# Substitutions in a minibinder against PtsN

The target is PtsN, the PTS IIA-like nitrogen-regulatory protein of bacteria.

Target sequence: MSILSLLSSDRVFNNLEGGSKKRTLEIISEHLAQSHSDLAEEAVFSGLINRERLGSTGIGDGVAIPHCRLPGLQEAVGVFVRLATPVDFDAIDNRPVDLMFFLLVPEDACDQHLATLGALAEAFSKEENRNKMRSAASDSELMQILESTFN

Starting binder, 82 residues: SKSIEEIFVESVGETLSQKIAREDLNEKELKKEARKIFKRVFYLFFGYTDKEKEDRLFKEVYKIVKKNYKEYRKEYLKKKLQ

Modelled complex:
Amino acid sequence: MSILSLLSSDRVFNNLEGGSKKRTLEIISEHLAQSHSDLAEEAVFSGLINRERLGSTGIGDGVAIPHCRLPGLQEAVGVFVRLATPVDFDAIDNRPVDLMFFLLVPEDACDQHLATLGALAEAFSKEENRNKMRSAASDSELMQILESTFN
Amino acid sequence: SKSIEEIFVESVGETLSQKIAREDLNEKELKKEARKIFKRVFYLFFGYTDKEKEDRLFKEVYKIVKKNYKEYRKEYLKKKLQ
Repeated sequence: MSILSLLSSDRVFNNLEGGSKKRTLEIISEHLAQSHSDLAEEAVFSGLINRERLGSTGIGDGVAIPHCRLPGLQEAVGVFVRLATPVDFDAIDNRPVDLMFFLLVPEDACDQHLATLGALAEAFSKEENRNKMRSAASDSELMQILESTFN
Repeated sequence: SKSIEEIFVESVGETLSQKIAREDLNEKELKKEARKIFKRVFYLFFGYTDKEKEDRLFKEVYKIVKKNYKEYRKEYLKKKLQ
């Protein structure tokens, strides 16, 4: 499965005001519940927060990949966020995070989950990709950059 | 049935093989790049650090990456020229 199939134009946010790690997770959880009738806001938020408690998903270079497995979810869902102001995320390199890829997966999709995390980690390892994402002027331009990055 | 570690090694090994083959890397660079990405995926998936487990699983993942690199690199270059 391609990373692009996880995204849609209404799940790409340029210059979002997150405020904090917790608030950003709350904002995205609320958005997903409003756009996906089979997702409850508190289930999404709890899944993301419970995963973060094991160890931050801030992988360095200003990037985080908040993710969790959700019971009842039928297909994986992705959200890309570029924060207007980087937030403290307890990332492994102690740098604040401004680029986030949220990944929600079905509970029984372990192989798909691993392949997706691997592809995301590889793409974000490239400074060129991070620079392009940080240069977007709009949600639409950010989506176009993501299409070229994850093609 | 496969264990979680077996699934991890196979899936990550294949994904890294495909993605890293997009770059022209010598043997030293290949291992360094593979380990860099592997550590991120290990941390994302398991939620903790464990030096012994990381080293053990990386050995297995890198066997896959090293085995695939030359062939996957050829396939990438062939597609790029078309």

The site on PtsN has two parts. One is a largely helical stretch from Cys110 to Lys126. The other gathers Arg51 and Leu54, the loop from Gly55 to Ile59, and nearby Ile65, His67 and Ile92. The binder lays its first helix along the helical stretch, while its second helix spans both parts.

All structures and binding outcomes here are computed predictions, and none comes from an experiment. Each mutant is built on and compared with the template, meaning the best design up to that point. Substitutions are always in the binder.

## 1. Leu44→Tyr

Carrying Leu44→Tyr, the binder is predicted to bind far more weakly than the template. Leu44, in the second helix, nestles among the target's Thr57, Ile59, Ile65, His67 and Leu117, and its backbone hydrogen-bonds to target Arg51 and His67. The mutant cannot be placed reliably on PtsN, perhaps because this pocket has no room for a tyrosine ring.

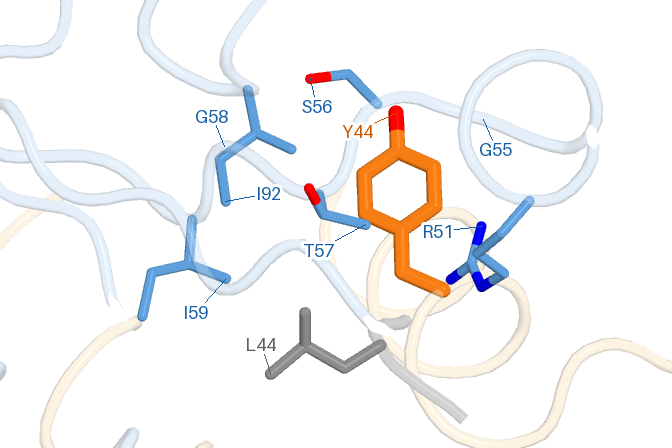
Leu44→Tyr, with the old side chain gray, the new one orange, and target residues including Arg51, Thr57 and Ile59 blue. Here and below, any dashes link polar atoms that lie close in one sampled model; some don't hold up in repeat predictions, and the text doesn't count them.

## 2. Phe8→Val

For Phe8→Val, the predicted call is sharply reduced binding. Phe8, in the first helix, rests against target Leu114, and with valine there the model finds no dependable complex. A short, β-branched side chain may fail to reach the leucine, and it also suits a helix less well.

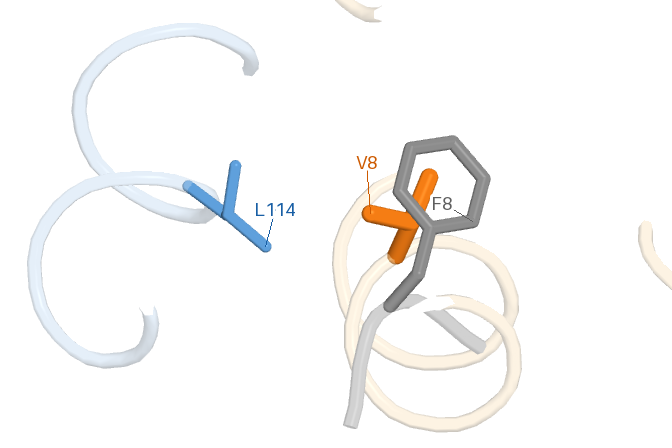
Phe8→Val beside target Leu114.

## 3. Glu33→Leu + Phe45→Asp

Compared with the template, Glu33→Leu + Phe45→Asp produces looser predicted binding. In the second helix, Glu33 only grazes target Ser125, whereas Phe45 covers target Cys110, His113 and Leu114. The mutant's placement is uncertain. A carboxylate on that largely nonpolar patch is a plausible cost, but the two substitutions are not tested apart.

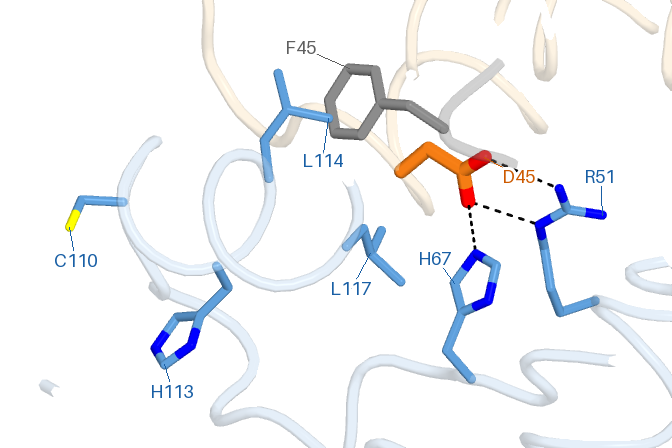
Phe45→Asp among target residues including Cys110, His113, Leu114 and Leu117.

## 4. Gly47→Glu

Gly47→Glu against the template gives a large predicted advantage to the template. Gly47 lies in the loop after the second helix, just within reach of the target's Arg51, Leu54 and Gly55. Although glutamate could in principle pair with the arginine, no convincing bound arrangement emerges. The loop may need glycine's small size or backbone freedom.

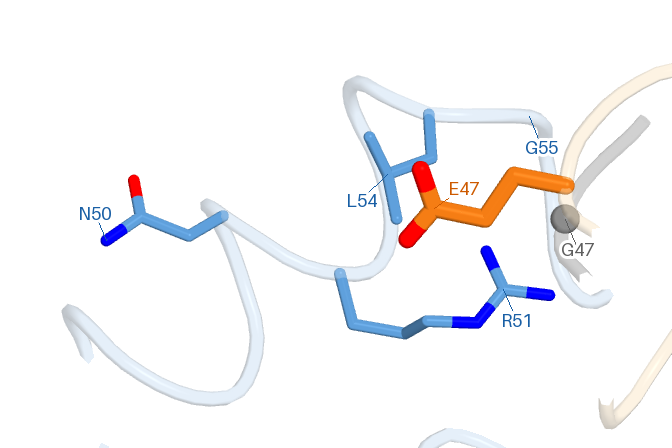
Gly47→Glu, laid onto the template's pose, near target Arg51, Leu54 and Gly55.

## 5. Phe45→Leu

In the Phe45→Leu mutant, the modelled interaction with the target is weakened. Leucine stays hydrophobic but lacks the ring that lies on the target's Cys110, His113 and Leu114. This template may depend on that broader surface, though the mutant complex is too uncertain to show which contacts survive.

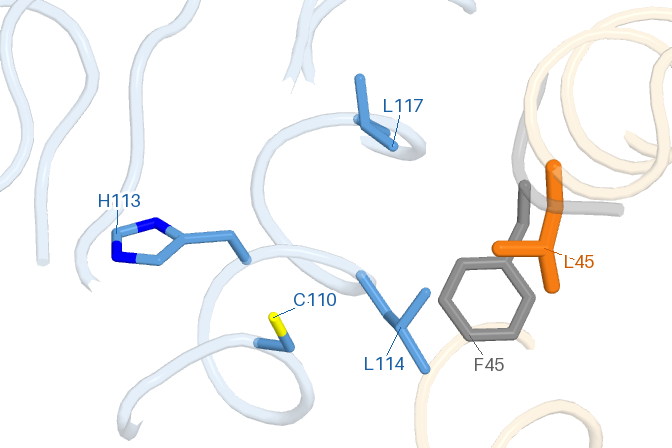
Phe45→Leu with target Cys110, His113, Leu114 and Leu117.

## 6. Ile7→Met

The Ile7→Met mutant is predicted to bind much more strongly than the template. Ile7, in the first helix, only skims the target's Cys110, Asp111 and Leu114. Methionine settles against Cys110, and binder Thr15 gains a contact with target Ala115. The longer, flexible chain seems to close a gap and seat the helix better. Met7 is carried forward.

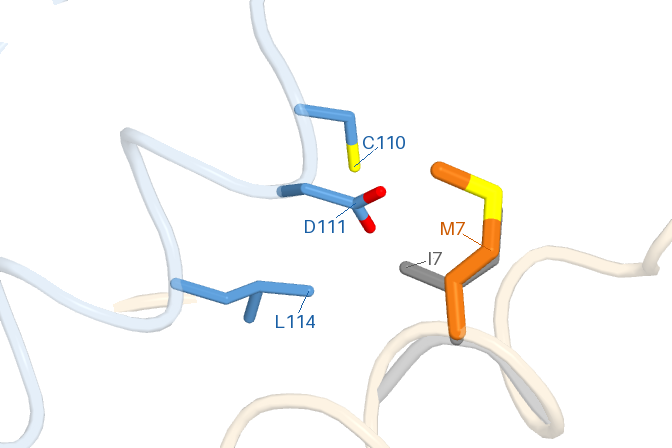
Ile7→Met with target Cys110, Asp111 and Leu114.

## 7. Glu33→Lys

Carrying Glu33→Lys, the binder is expected to be far weaker than the template. Either side chain merely brushes the target's Ser125 and Lys126, yet binder Phe45 loses contact with target Cys110 and Leu117. Repulsion from target Lys126 may contribute in this template, but the local contacts do not explain so large an effect.

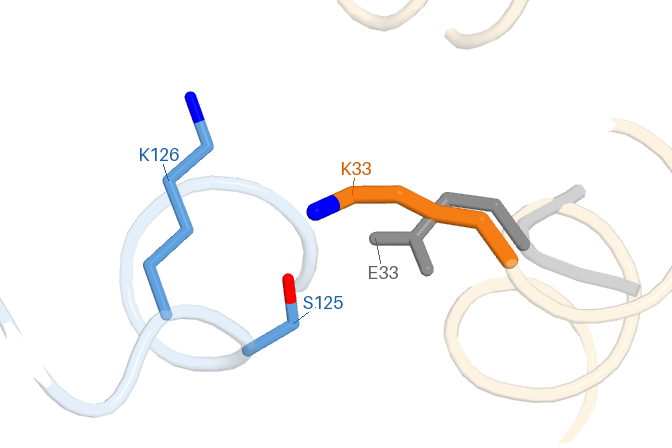
Glu33→Lys near target Ser125 and Lys126.

## 8. Met7→Trp + Arg40→His

For Met7→Trp + Arg40→His, the prediction is greatly reduced binding. In the template, Met7 touches target Cys110, while Arg40, in the second helix, lies against target Ile59, hydrogen-bonds to its backbone and forms a salt bridge with target Asp61. The mutant has no trustworthy placement. Tryptophan may be too bulky or histidine too short, and their effects cannot be separated.

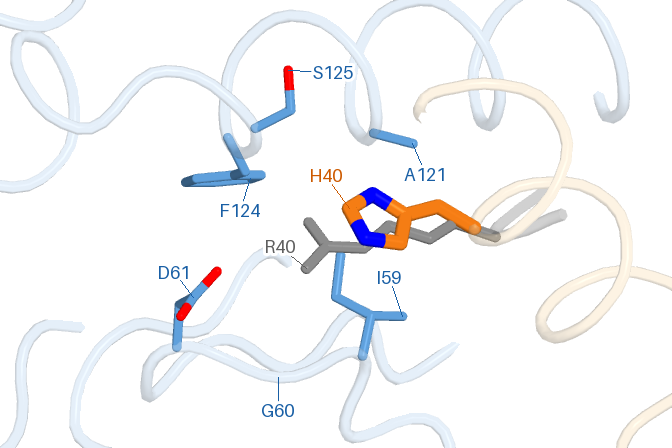
Arg40→His with target residues including Ile59, Asp61 and Ala121.

## 9. Leu16→Met

Relative to the template, Leu16→Met produces much looser computed binding. Leu16, in the first helix, has only a glancing contact with target Gly118, and methionine makes no consistent contact with PtsN. The interface offers little explanation. Leucine may instead help hold the binder's own helices in position.

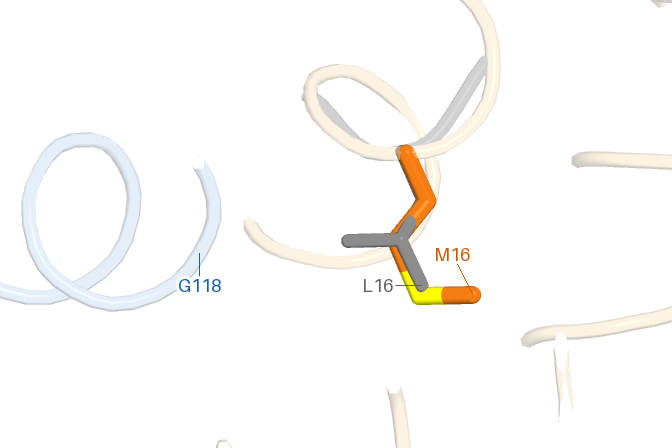
Leu16→Met near target Gly118.

## 10. Val41→Ala

Between Val41→Ala and the template, the predicted advantage goes to the template. Val41, in the second helix, sits on the target's Leu117 and Gly118, whereas alanine scarcely reaches Gly118 and Ala121. The binder's Lys19, Leu44 and Phe45 also lose contact with target Ala119, Leu117 and Cys110, respectively. Valine's bulk probably supports the surrounding packing.

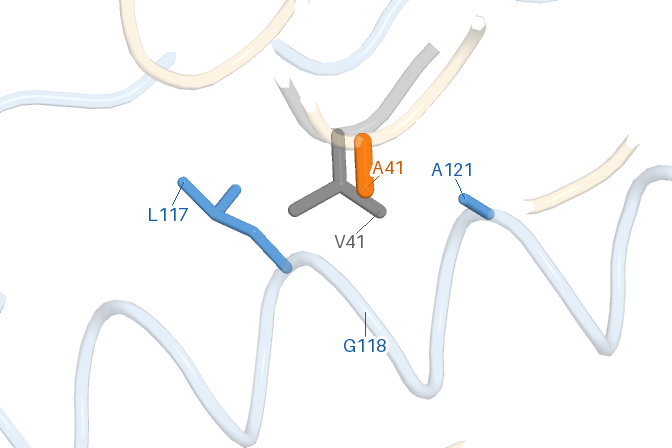
Val41→Ala with target Leu117, Gly118 and Ala121.

## 11. Phe8→Met

In the Phe8→Met mutant, the predicted interaction is strengthened. Methionine keeps the contact with target Leu114. Elsewhere, binder Ser11 leaves that leucine, binder Lys19 leaves target Ala119, and binder Arg40 loses its salt bridge to target Asp61, so the contacts do not account for the gain. Methionine may offer reach that valine lacks while adapting more easily than a ring. Met8 joins Met7 in the template.

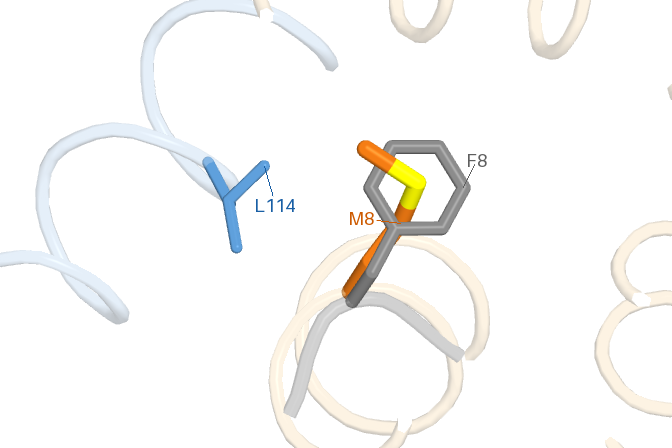
Phe8→Met beside target Leu114.

## 12. Ile37→Pro

The Ile37→Pro mutant is predicted to bind more weakly than the template. Proline retains isoleucine's contacts with the target's Ala121 and Glu122, and the binder's Leu16 and Lys36 even gain contacts with target Glu122 and Ser125, respectively. The likely cost lies within the second helix, where proline cannot donate a backbone hydrogen bond.

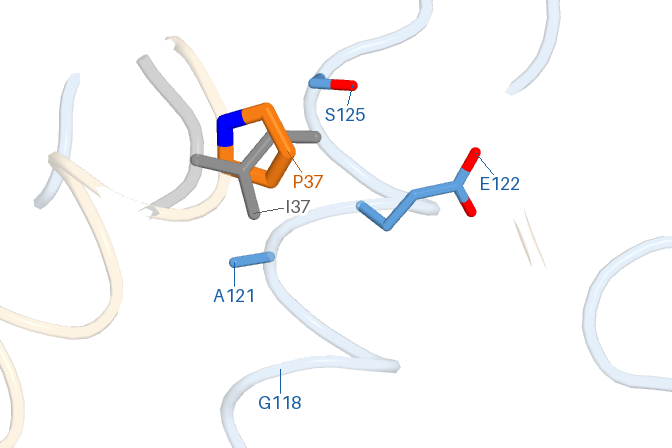
Ile37→Pro with target Gly118, Ala121, Glu122 and Ser125.

## 13. Glu33→Trp + Tyr43→Thr

With Glu33→Trp + Tyr43→Thr, the binder is expected to be much weaker than the template. Glu33 now forms a salt bridge with target Lys126. Tyr43, in the second helix, lies against target Ser56 and Ile92, hydrogen-bonds to the serine's backbone, and engages target Arg51 through its own backbone. The mutant's binding mode is unresolved, and losing the charge, the ring or both could be responsible.

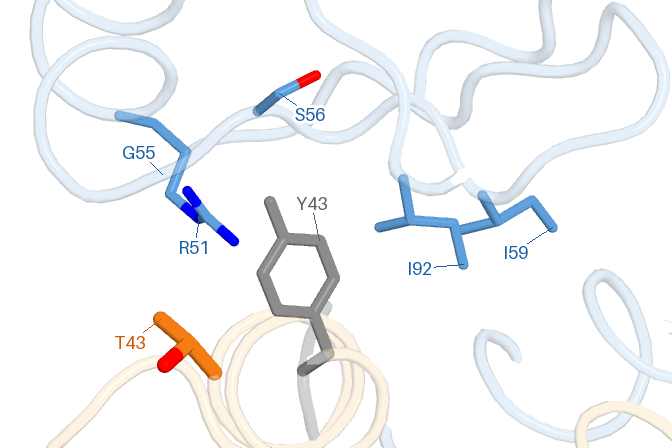
Tyr43→Thr with target residues including Arg51, Ser56 and Ile92.

## 14. Glu33→Lys + Arg40→Ile

For Glu33→Lys + Arg40→Ile, the predicted call is enhanced binding. Lys33 gives up the salt bridge to target Lys126. Ile40 loses arginine's hydrogen bond to the backbone of target Ile59, but still rests on that residue and adds target Ala121. Binder Tyr43 gains target Gly55, while binder Glu23 approaches the like-charged target Glu122.

Because Glu33→Lys alone fares badly in mutant 7, nonpolar packing by Ile40 is a tempting explanation. That template differs, however, so neither substitution can take sole credit. Both are carried forward.

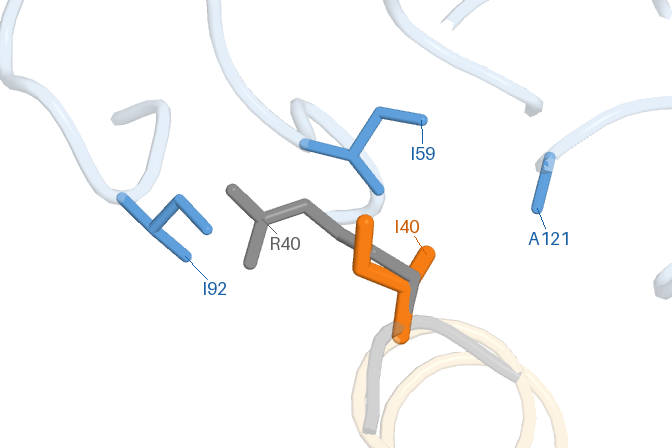
Arg40→Ile with target Ile59, Ile92 and Ala121.

## 15. Ser11→Thr

Compared with the template, Ser11→Thr produces about equivalent predicted binding. Ser11, in the first helix, touches target Ala115. Threonine keeps this contact, reaches target Leu114 and hydrogen-bonds to target Asp111. These additions bring no clear benefit, possibly because threonine is less comfortable in a helix. The template keeps serine.

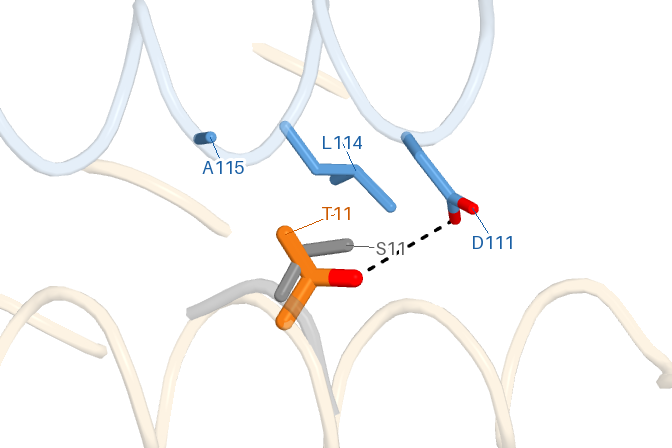
Ser11→Thr with target Asp111, Leu114 and Ala115.

## 16. Phe45→Val

Phe45→Val against the template is roughly a tie in predicted binding. Phe45 spans the target's Cys110, His113, Leu114 and Leu117, of which valine retains only Leu114. Binder Ile4 meets that leucine as binder Met8 and Val12 leave it, and binder Val41 loses target Leu117. Given the setback with leucine in mutant 5, this template may be better able to repack around a smaller side chain. Phe45 stays.

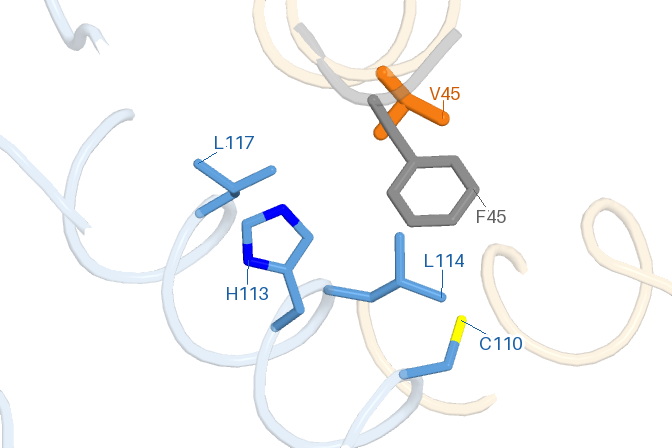
Phe45→Val with target Cys110, His113, Leu114 and Leu117.

## 17. Gly47→Asp

In the Gly47→Asp mutant, the modelled interaction is greatly weakened. Aspartate presses against the target's Arg51 and Leu54, which glycine only skirts, and binder Tyr43 loses target Gly55. Together with the glutamate result, this suggests that an acidic side chain crowds or strains the loop, outweighing any attraction to the arginine.

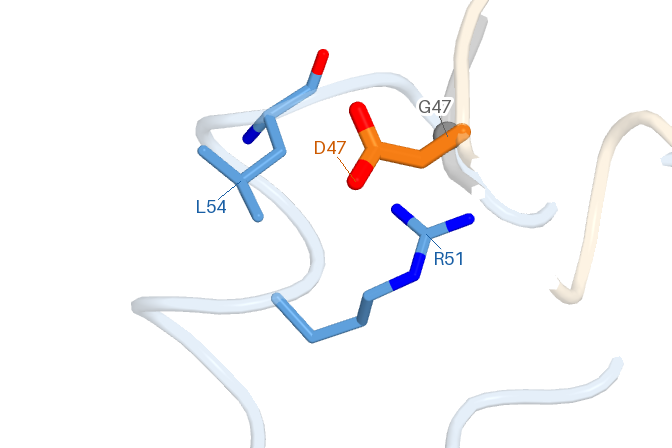
Gly47→Asp with target Arg51 and Leu54.

## 18. Leu44→Gln

The Leu44→Gln mutant is predicted to bind about as strongly as the template. Glutamine keeps the backbone hydrogen bonds to target Arg51 and His67, and all of leucine's packing except that with target Ile65. It also hydrogen-bonds to the backbone of target Ser56, while binder Tyr43 loses its hold on target Ser56 and Ile92. Glutamine appears to fit where tyrosine does not, with gains and losses balancing. Leu44 is retained.

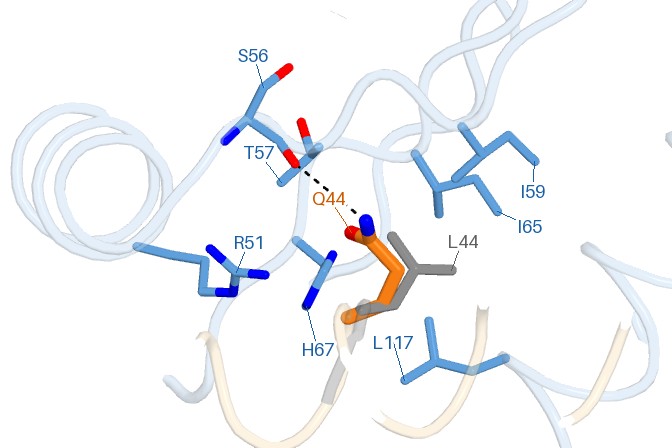
Leu44→Gln among target residues including Ser56, Thr57, Ile59 and His67.

## 19. Ile37→Asn + Phe45→Met

Carrying Ile37→Asn + Phe45→Met, the binder is predicted to be far weaker than the template. Asn37 keeps target Glu122 but loses Ala121, and Met45 keeps target His113 and Leu114 but loses Cys110 and Leu117. The binder's Val12 and Tyr43 also part from target Leu114 and Gly55, respectively. Thinner packing along the second helix is a likely cause, though each substitution's share is unknown.

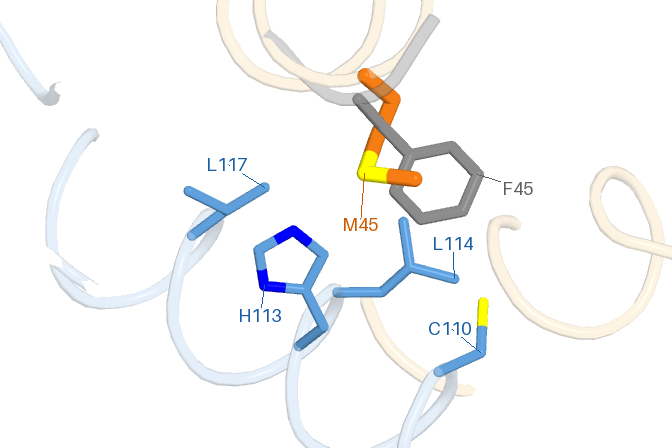
Phe45→Met with target Cys110, His113, Leu114 and Leu117.

## The best design and what PtsN favors

The best design is mutant 14, which carries Ile7→Met + Phe8→Met + Glu33→Lys + Arg40→Ile. Its interface is modelled with confidence, and it is predicted to bind far better than the starting binder.

Final sequence: SKSIEEMMVESVGETLSQKIAREDLNEKELKKKARKIFKIVFYLFFGYTDKEKEDRLFKEVYKIVKKNYKEYRKEYLKKKLQ

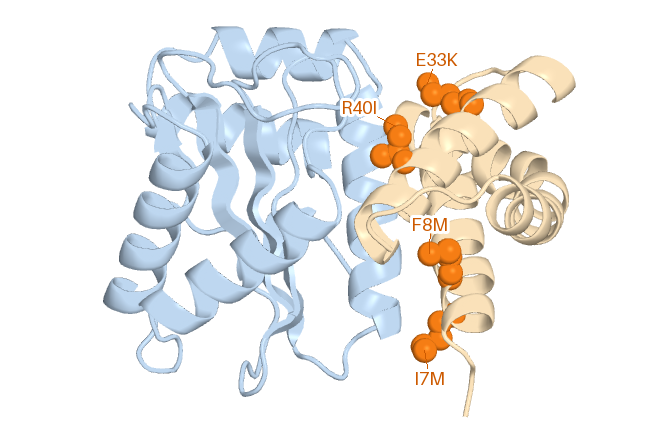
The whole final complex, with the target pale blue, the binder pale orange and side chains that differ from the start as orange spheres.

The predictions favor a largely nonpolar face across two helices. On the binder's first helix, they prefer flexible methionines at positions 7 and 8, reaching target Cys110 and Leu114. Position 11 accepts serine or threonine, and position 16 does better with leucine than methionine despite hardly meeting the target.

On the second helix, they favor branched hydrophobic side chains at 37, 40 and 41, covering target Ile59, Leu117 and Ala121, although the support for Ile40 comes only in combination with Lys33. Binder Tyr43 and Leu44 hold the other part of the site through packing and backbone hydrogen bonds to target Arg51 and His67. Position 44 suits a medium-sized chain, either leucine or glutamine. Phenylalanine is the safest choice at 45, with valine tolerated in the best design.

The predictions argue against valine at binder position 8, proline at 37, alanine at 41, tyrosine at 44 and an acidic residue in place of Gly47. They also caution against introducing Lys33 on its own. Extra contacts alone do not ensure better predicted binding to PtsN, which appears to favor side chains that fill the available space while leaving the binder's helices and the Gly47 loop undisturbed.